The target is a phasin domain-containing protein from Alcaligenaceae.

Target sequence: MQPDYEPYLALYKYGLNTALAMAENYFDSARQLRALQLKTDKDMLAFAQQAHAEMESMSTVAAICSYQQKLAADLLGRELDYLREIEKIARAASASASATLRDSKNPWQERVSEVAFDVGQFLANGNATSSAGGKNA

Starting binder sequence: MTKEQREELASLLYRGYKVIVALLKIADKAQTRGTGINFKETKRQLEELGEEYAYVSRRIKKIYADS

This is the structural model for those sequences.
Amino acid sequence: MQPDYEPYLALYKYGLNTALAMAENYFDSARQLRALQLKTDKDMLAFAQQAHAEMESMSTVAAICSYQQKLAADLLGRELDYLREIEKIARAASASASATLRDSKNPWQERVSEVAFDVGQFLANGNATSSAGGKNA
Amino acid sequence: MTKEQREELASLLYRGYKVIVALLKIADKAQTRGTGINFKETKRQLEELGEEYAYVSRRIKKIYADS
Repeated sequence: MQPDYEPYLALYKYGLNTALAMAENYFDSARQLRALQLKTDKDMLAFAQQAHAEMESMSTVAAICSYQQKLAADLLGRELDYLREIEKIARAASASASATLRDSKNPWQERVSEVAFDVGQFLANGNATSSAGGKNA
Repeated sequence: MTKEQREELASLLYRGYKVIVALLKIADKAQTRGTGINFKETKRQLEELGEEYAYVSRRIKKIYADS
């Protein structure tokens, strides 16, 4: 006797394909994050280099005060922009993950129920030959 | 510029320096944490530093306008 393995194979393929779709979403989001971080590091390095050079050329307290205000305003703006961009990436990643799970959930639930039913019948049929020996809790 | 104005200016420069250092520390943490950033707390900190910067800027401008 050989059980029908098609539901088990279908469940395995579904599970693997779902995991691969989630991995695709994860690595796409990670790629976007790392690209943003690299760009931000390049921009912040250029910003620091320019600020260092400008500060070295200043000789009055008034010039230093004015430039300090520019530095603070520029830094604040850059950090708010970075925070906004990271939030966009995080929200898009969460939305993509939710969509993947939602699209998979209905077929997953059907396949899991089908497999559980088949396993139950298989065990009941096998246990019918052995259940005289051990089916009490 | 009066002695009192020079003393206030020195204090304001120090406060502005602290704002810049705090902003740089936030930038470092933000890069390390990536999407694990606490968005609400980080935004609150940036807004608080923005208010401090605005105050420092306004006071420095008034000192030079009065002198």

All structures and binding effects described here are computed predictions, and none should be taken as a laboratory measurement.

## L23K in the first helix

L23K put a lysine in the binder's first helix, where leucine had rested against the target's A72, L75, L76 and E79. Computed binding went down sharply from that of the starting design, which remained the baseline. The mutant could not be placed reliably on the target. A likely reason is the cost of burying a charge among mostly nonpolar side chains, even with an acidic residue nearby.

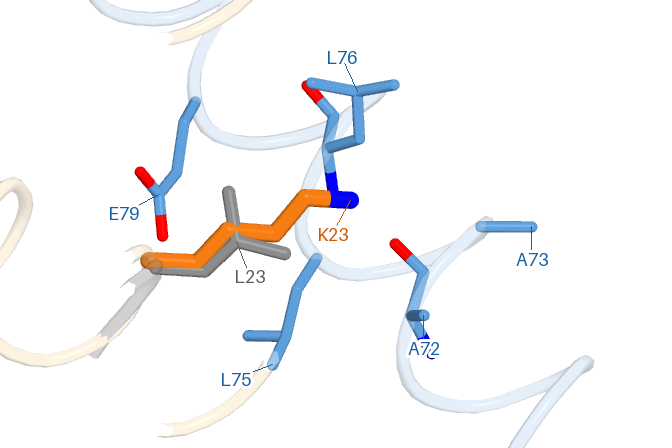
L23K overlaid on the baseline pose, with the old side chain in gray, the new one in orange and target residues A72, A73, L75, L76 and E79 in blue. Dashes in these pictures mark polar contacts in a single prediction; some don't hold up in repeat predictions, and the text doesn't count them.

## L13F in the first helix

The binder's L13 lay against target C65 and made a backbone hydrogen bond to target Q68. L13F, which swapped its branched side chain for an aromatic ring, ranked worse and was dropped. No dependable bound structure emerged, so it is only an inference that the rigid ring fitted this spot less well.

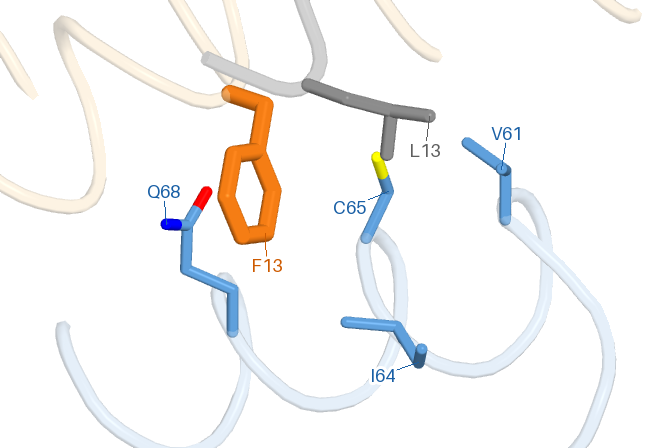
L13F with target residues V61, I64, C65 and Q68.

## L12K in the first helix

L12K introduced a positive charge at a binder leucine that only grazed target Q68. The mutation was computed to be strongly unfavorable, and the binder's placement became uncertain. So slight a contact does not explain so large a loss, though the leucine may have helped to support the binder's own fold.

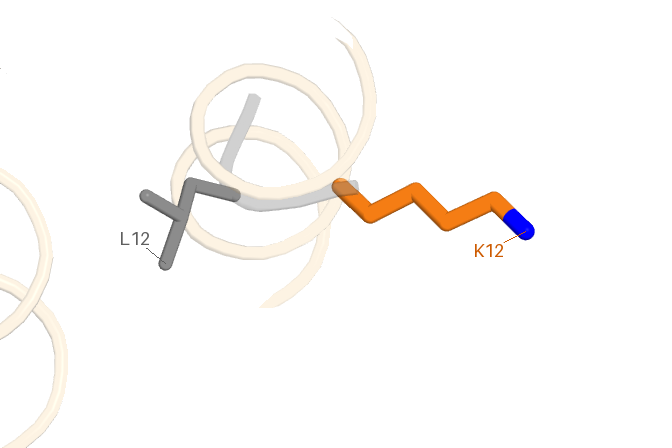
L12K overlaid on the baseline pose, with no target residue near enough to be drawn.

## L46F in the second helix

L46F enlarged a binder leucine that sat against the target's L76, E79 and L80. Computed binding went down, and the baseline stayed as it was. The prediction did not settle on a trustworthy complex. Phenylalanine is hydrophobic too, so its size or shape was the more plausible difficulty.

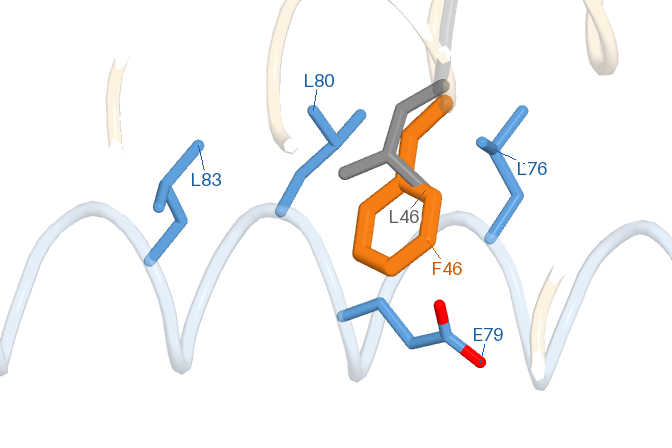
L46F overlaid on the baseline pose, beside target residues L76, E79, L80 and L83.

## G34T in the loop

G34T added a branched side chain to the loop between the binder's helices, where glycine had made only glancing contact with target L33, Q37 and I86. The mutant ranked far worse and had no reliable binding geometry. Glycine can adopt backbone angles that are difficult for other residues, and the loop may have depended on that freedom.

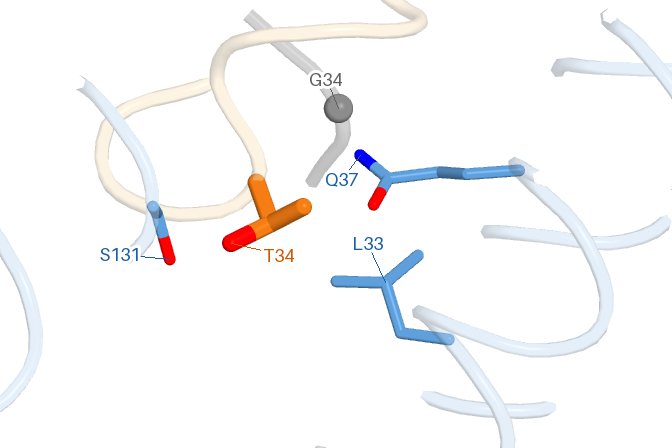
G34T with target residues L33, Q37 and S131.

## Y53I in the second helix

The binder's Y53 touched target Q69, A72 and A73 and formed a hydrogen bond to the backbone of Q69. Y53I replaced it with a smaller, purely nonpolar side chain. Computed binding went up, and this mutant became the baseline.

Isoleucine stayed against Q69 and A72 without the tyrosine's hydrogen bond. Elsewhere, binder A30 gained a backbone hydrogen bond to target Y82, while binder L23 lost contact with target E79 and binder S57 lost its hydrogen bond to Q69. The compact side chain may have let the helices settle more comfortably, outweighing the lost interactions.

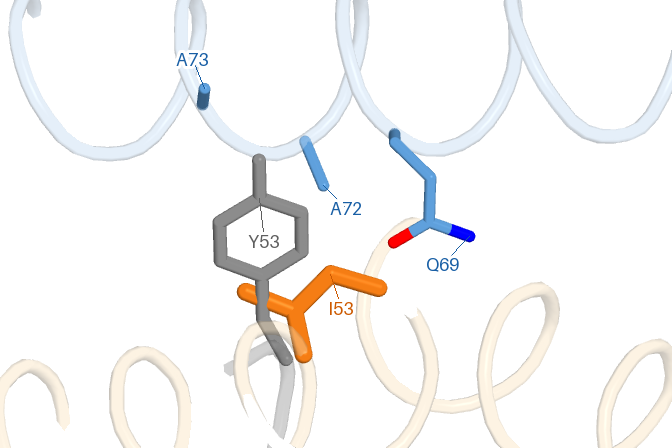
Y53I with target residues Q69, A72 and A73.

## L13W in the first helix

On the Y53I baseline, L13W placed the largest aromatic side chain where binder L13 met target C65 and Q68. It ranked worse and was not kept. Tryptophan preserved both the C65 contact and the backbone hydrogen bond to Q68, and binder S57 regained its hydrogen bond to target Q69, so the contacts do not account for the decline. Together with L13F, the result suggested that bulky rings suited this position poorly.

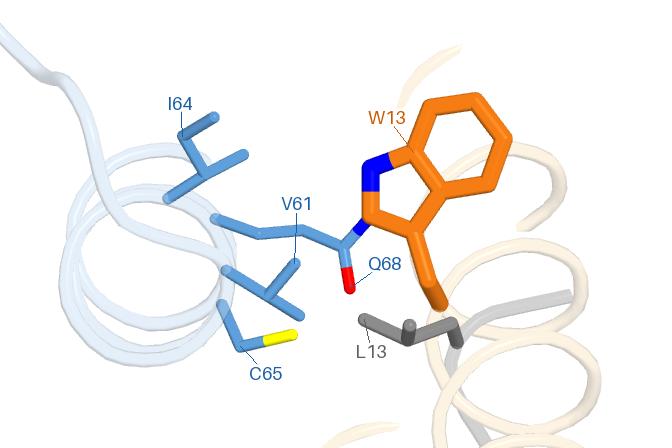
L13W with target residues V61, I64, C65 and Q68.

## L46H in the second helix

L46H brought a small polar ring to the binder position facing target L76, E79 and L80. Computed binding was essentially unchanged, and leucine stayed. Histidine touched the same residues and added a hydrogen bond to E79, which also came back into contact with binder L23. That bond may have offset the cost of partly burying a polar group, a compensation unavailable to the larger phenylalanine.

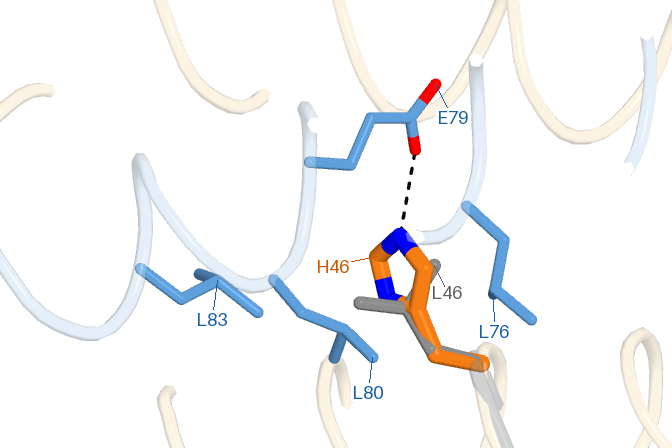
L46H with target residues L76, E79, L80 and L83.

## Y17T in the first helix

Y17T shortened a binder side chain that had only brushed target Q68. The mutant ranked about level with the baseline and was not carried forward. Threonine formed a hydrogen bond to Q68, and binder S57 formed one to target Q69. Binder L9 and L23 also reached target V61 and E79, respectively. The new hydrogen bonds may have added little because they replaced similar bonds to water.

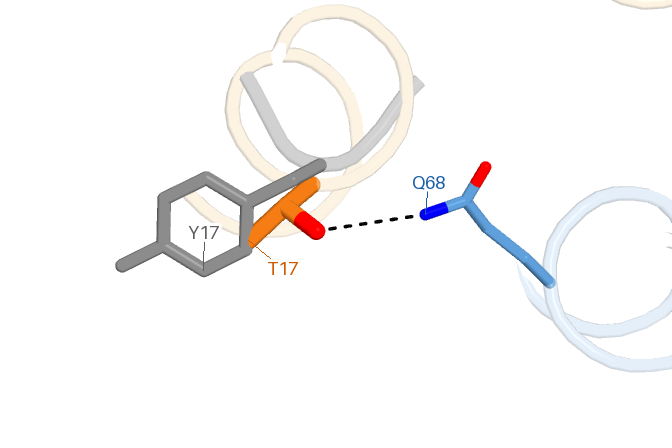
Y17T with target residue Q68.

## L24I in the first helix

The binder's L24 leaned on target L75, and L24I moved its branch point closer to the backbone. The change was computed to be neutral, leaving the baseline in place. Isoleucine made no consistent contact with the target, which suggested that the original contact contributed little.

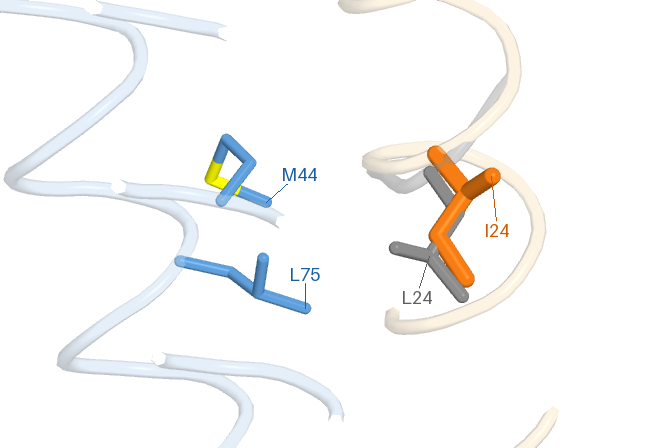
L24I with target residues M44 and L75.

## L23N in the first helix

L23N substituted an uncharged amide for the binder leucine that, in this baseline, touched target A72, L75 and L76. Computed binding went down steeply, and no convincing complex was predicted. With both lysine and asparagine faring so badly, the likely shared cause was the loss of a hydrophobic side chain against this nonpolar patch.

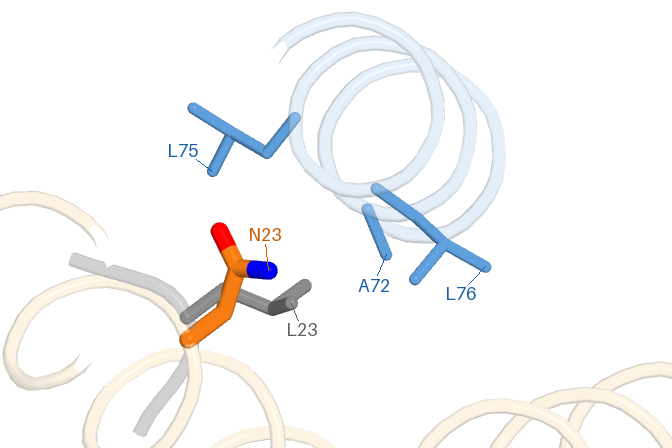
L23N overlaid on the baseline pose, beside target residues A72, L75 and L76.

## I20V in the first helix

I20V trimmed a carbon from the binder residue lying against target Q68, L71 and A72. It ranked about the same, and isoleucine was retained. Valine held on to L71 and A72 but lost Q68. Meanwhile, binder L9 reached target C65, and target Q69 gained a contact with binder V56 and a hydrogen bond with binder S57. The site appeared to tolerate a slightly smaller nonpolar residue.

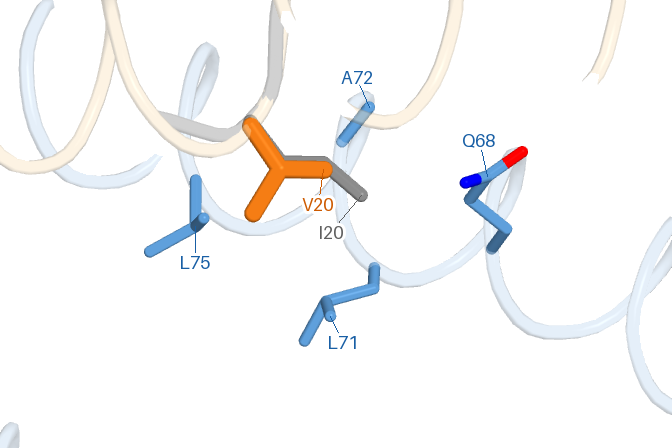
I20V with target residues Q68, L71, A72 and L75.

## F39Y in the second helix

The ring of binder F39 rested on target L83, I86 and E87, and F39Y added a hydroxyl to it. Computed binding held steady, so the baseline did too. Tyrosine kept L83 and E87 but lost I86, while binder L9 picked up target V61. The ring probably still covered enough of the same surface to do its job.

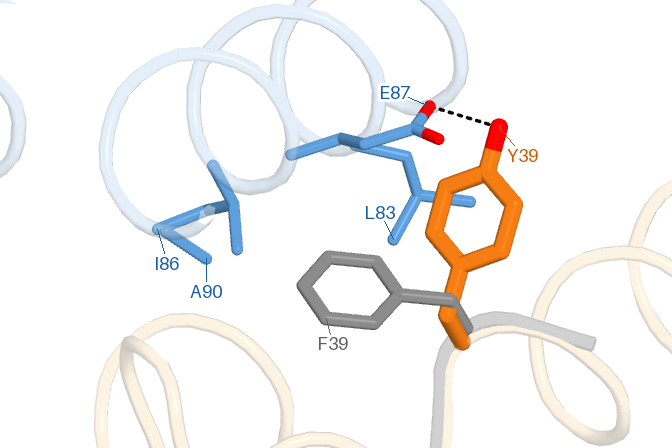
F39Y with target residues L83, I86, E87 and A90.

## G16K in the first helix

G16K put a long, charged side chain where the binder's glycine had scarcely reached target Q68. The mutation was computed to be unfavorable and was left behind.

Lysine lay along target Q68 and Q69, with hydrogen bonds to Q69 and the backbone of target C65. However, binder L13 lost its backbone hydrogen bond to Q68, and binder S57 and Y64 lost contact with target Q69 and A62, respectively. Making room for lysine may have pushed the neighboring surfaces apart.

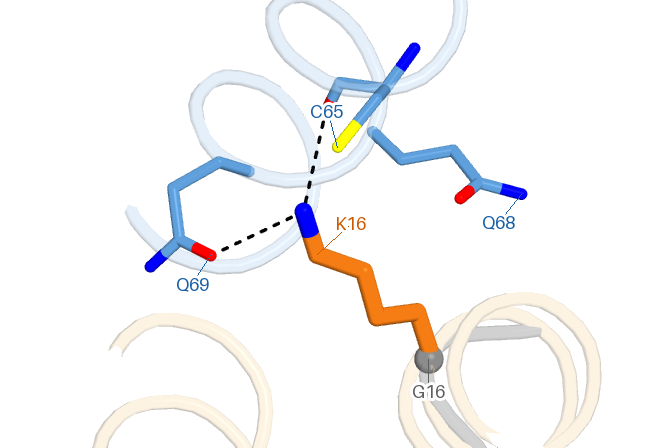
G16K with target residues C65, Q68 and Q69.

## S57D in the second helix

S57D placed a negative charge at a binder serine that touched target Q69. The mutant ranked better, making Y53I/S57D the baseline.

Aspartate remained against Q69, now joined by binder V56 and I60. Binder L9 gained contact with target C65, although binder L13 lost its backbone hydrogen bond to target Q68. No salt bridge to the target appeared, so the benefit may have come from a closer fit around Q69. The contacts leave the role of the charge unclear.

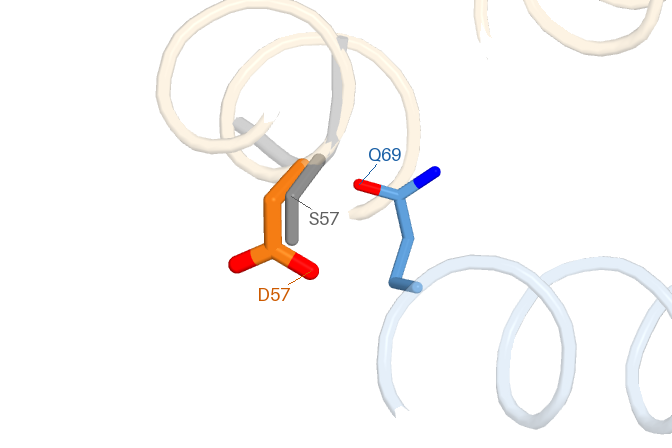
S57D with target residue Q69.

## G34A in the loop

G34A added just a methyl group to the binder's loop glycine, which in this baseline skimmed target L33, Q37, Y82 and I86. Computed binding went far down, and the mutant could not be positioned with confidence. Since alanine and threonine both caused large losses, the loop probably needed either glycine's flexibility or the room left by having no side chain.

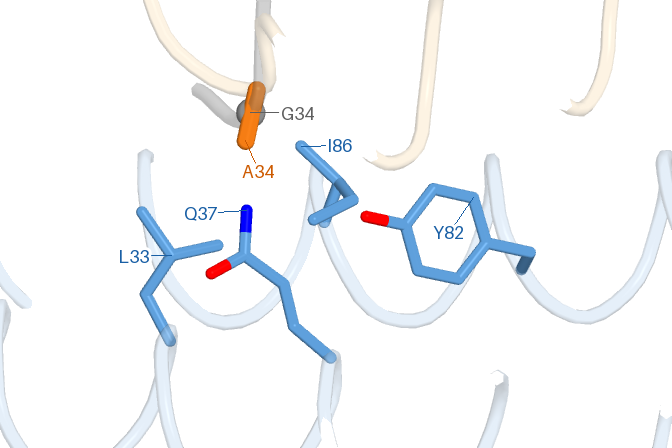
G34A with target residues L33, Q37, Y82 and I86.

## F39N in the second helix

F39N exchanged the binder ring that covered target L83, I86 and E87 for a small polar amide. It ranked far worse, and phenylalanine stayed.

Asparagine touched only L83, forming a hydrogen bond to its backbone. Binder T35 traded target A90 for I86, and binder I20 gained contact with target Q68. Given that tyrosine had been tolerated, the likely problem was the missing ring, whose broad surface the hydrogen bond could not replace.

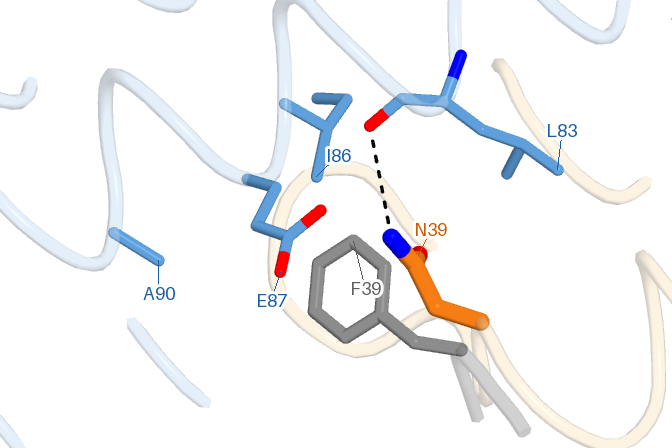
F39N with target residues L83, I86, E87 and A90.

## A30M in the first helix

Near the end of the binder's first helix, A30 touched only target Y82. A30M gave it a long, flexible, nonpolar side chain. The mutation was computed to be favorable and joined the baseline.

Methionine kept Y82 and extended to target E79, L83 and I86. In the binder's loop, T35 gained contact with target I86 while I37 gave up target L83. Methionine plausibly filled space over a largely hydrophobic patch that alanine was too short to reach.

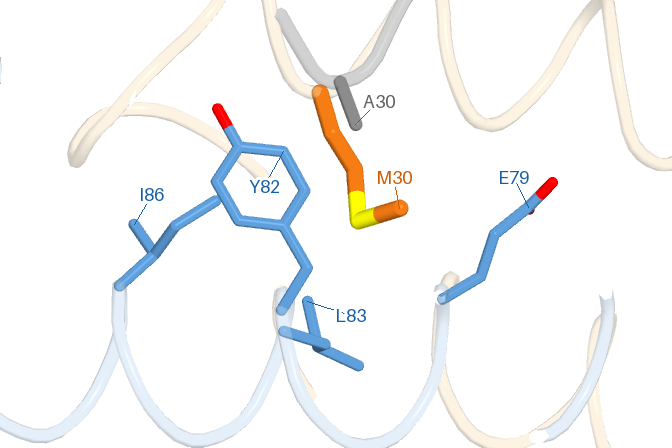
A30M with target residues E79, Y82, L83 and I86.

## The resulting design

The best design overall was A30M/Y53I/S57D. It ranked far better than the starting binder, and its interface was predicted with confidence.

Final binder sequence: MTKEQREELASLLYRGYKVIVALLKIADKMQTRGTGINFKETKRQLEELGEEIAYVDRRIKKIYADS

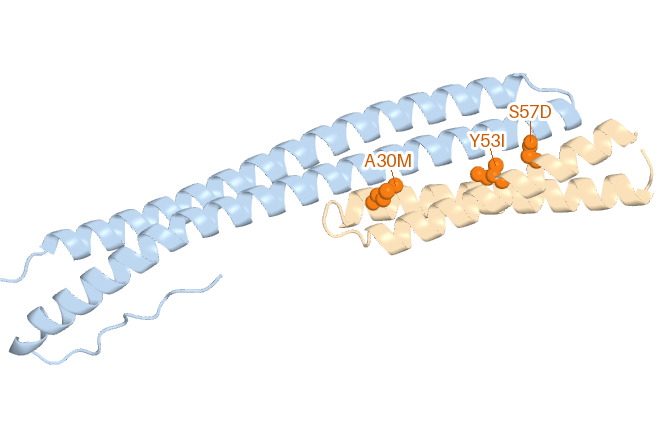
The whole final complex, with the target in pale blue, the binder in pale orange and the side chains of A30M/Y53I/S57D as orange spheres.

## What this target wants from a binder

The predictions favor well-fitted nonpolar side chains along the target's helical surface from A62 to A90. On the binder, that means leucine at 23 against target A72, L75 and L76, an aromatic ring at 39 against target L83 and E87, and methionine at 30 reaching across target Y82, L83 and I86. Around target Q69, they prefer isoleucine to tyrosine at binder position 53 and aspartate to serine at 57. Binder Q31 supplied hydrogen bonds to target Q37, D41 and Y82 in both the starting and final models, though its importance was never tested.

Some binder positions had latitude: threonine at 17, valine at 20, isoleucine at 24, tyrosine at 39 and histidine at 46 each left computed binding about the same.

The predictions argue against lysine or asparagine at binder position 23, a small polar residue at 39, bulky rings at 13 and phenylalanine at 46. They also favor keeping the binder's L12, G16 and G34, even though those residues hardly met the target. Extra hydrogen bonds alone were a poor guide to computed binding, and the better designs kept the main hydrophobic contacts while adjusting the fit around them.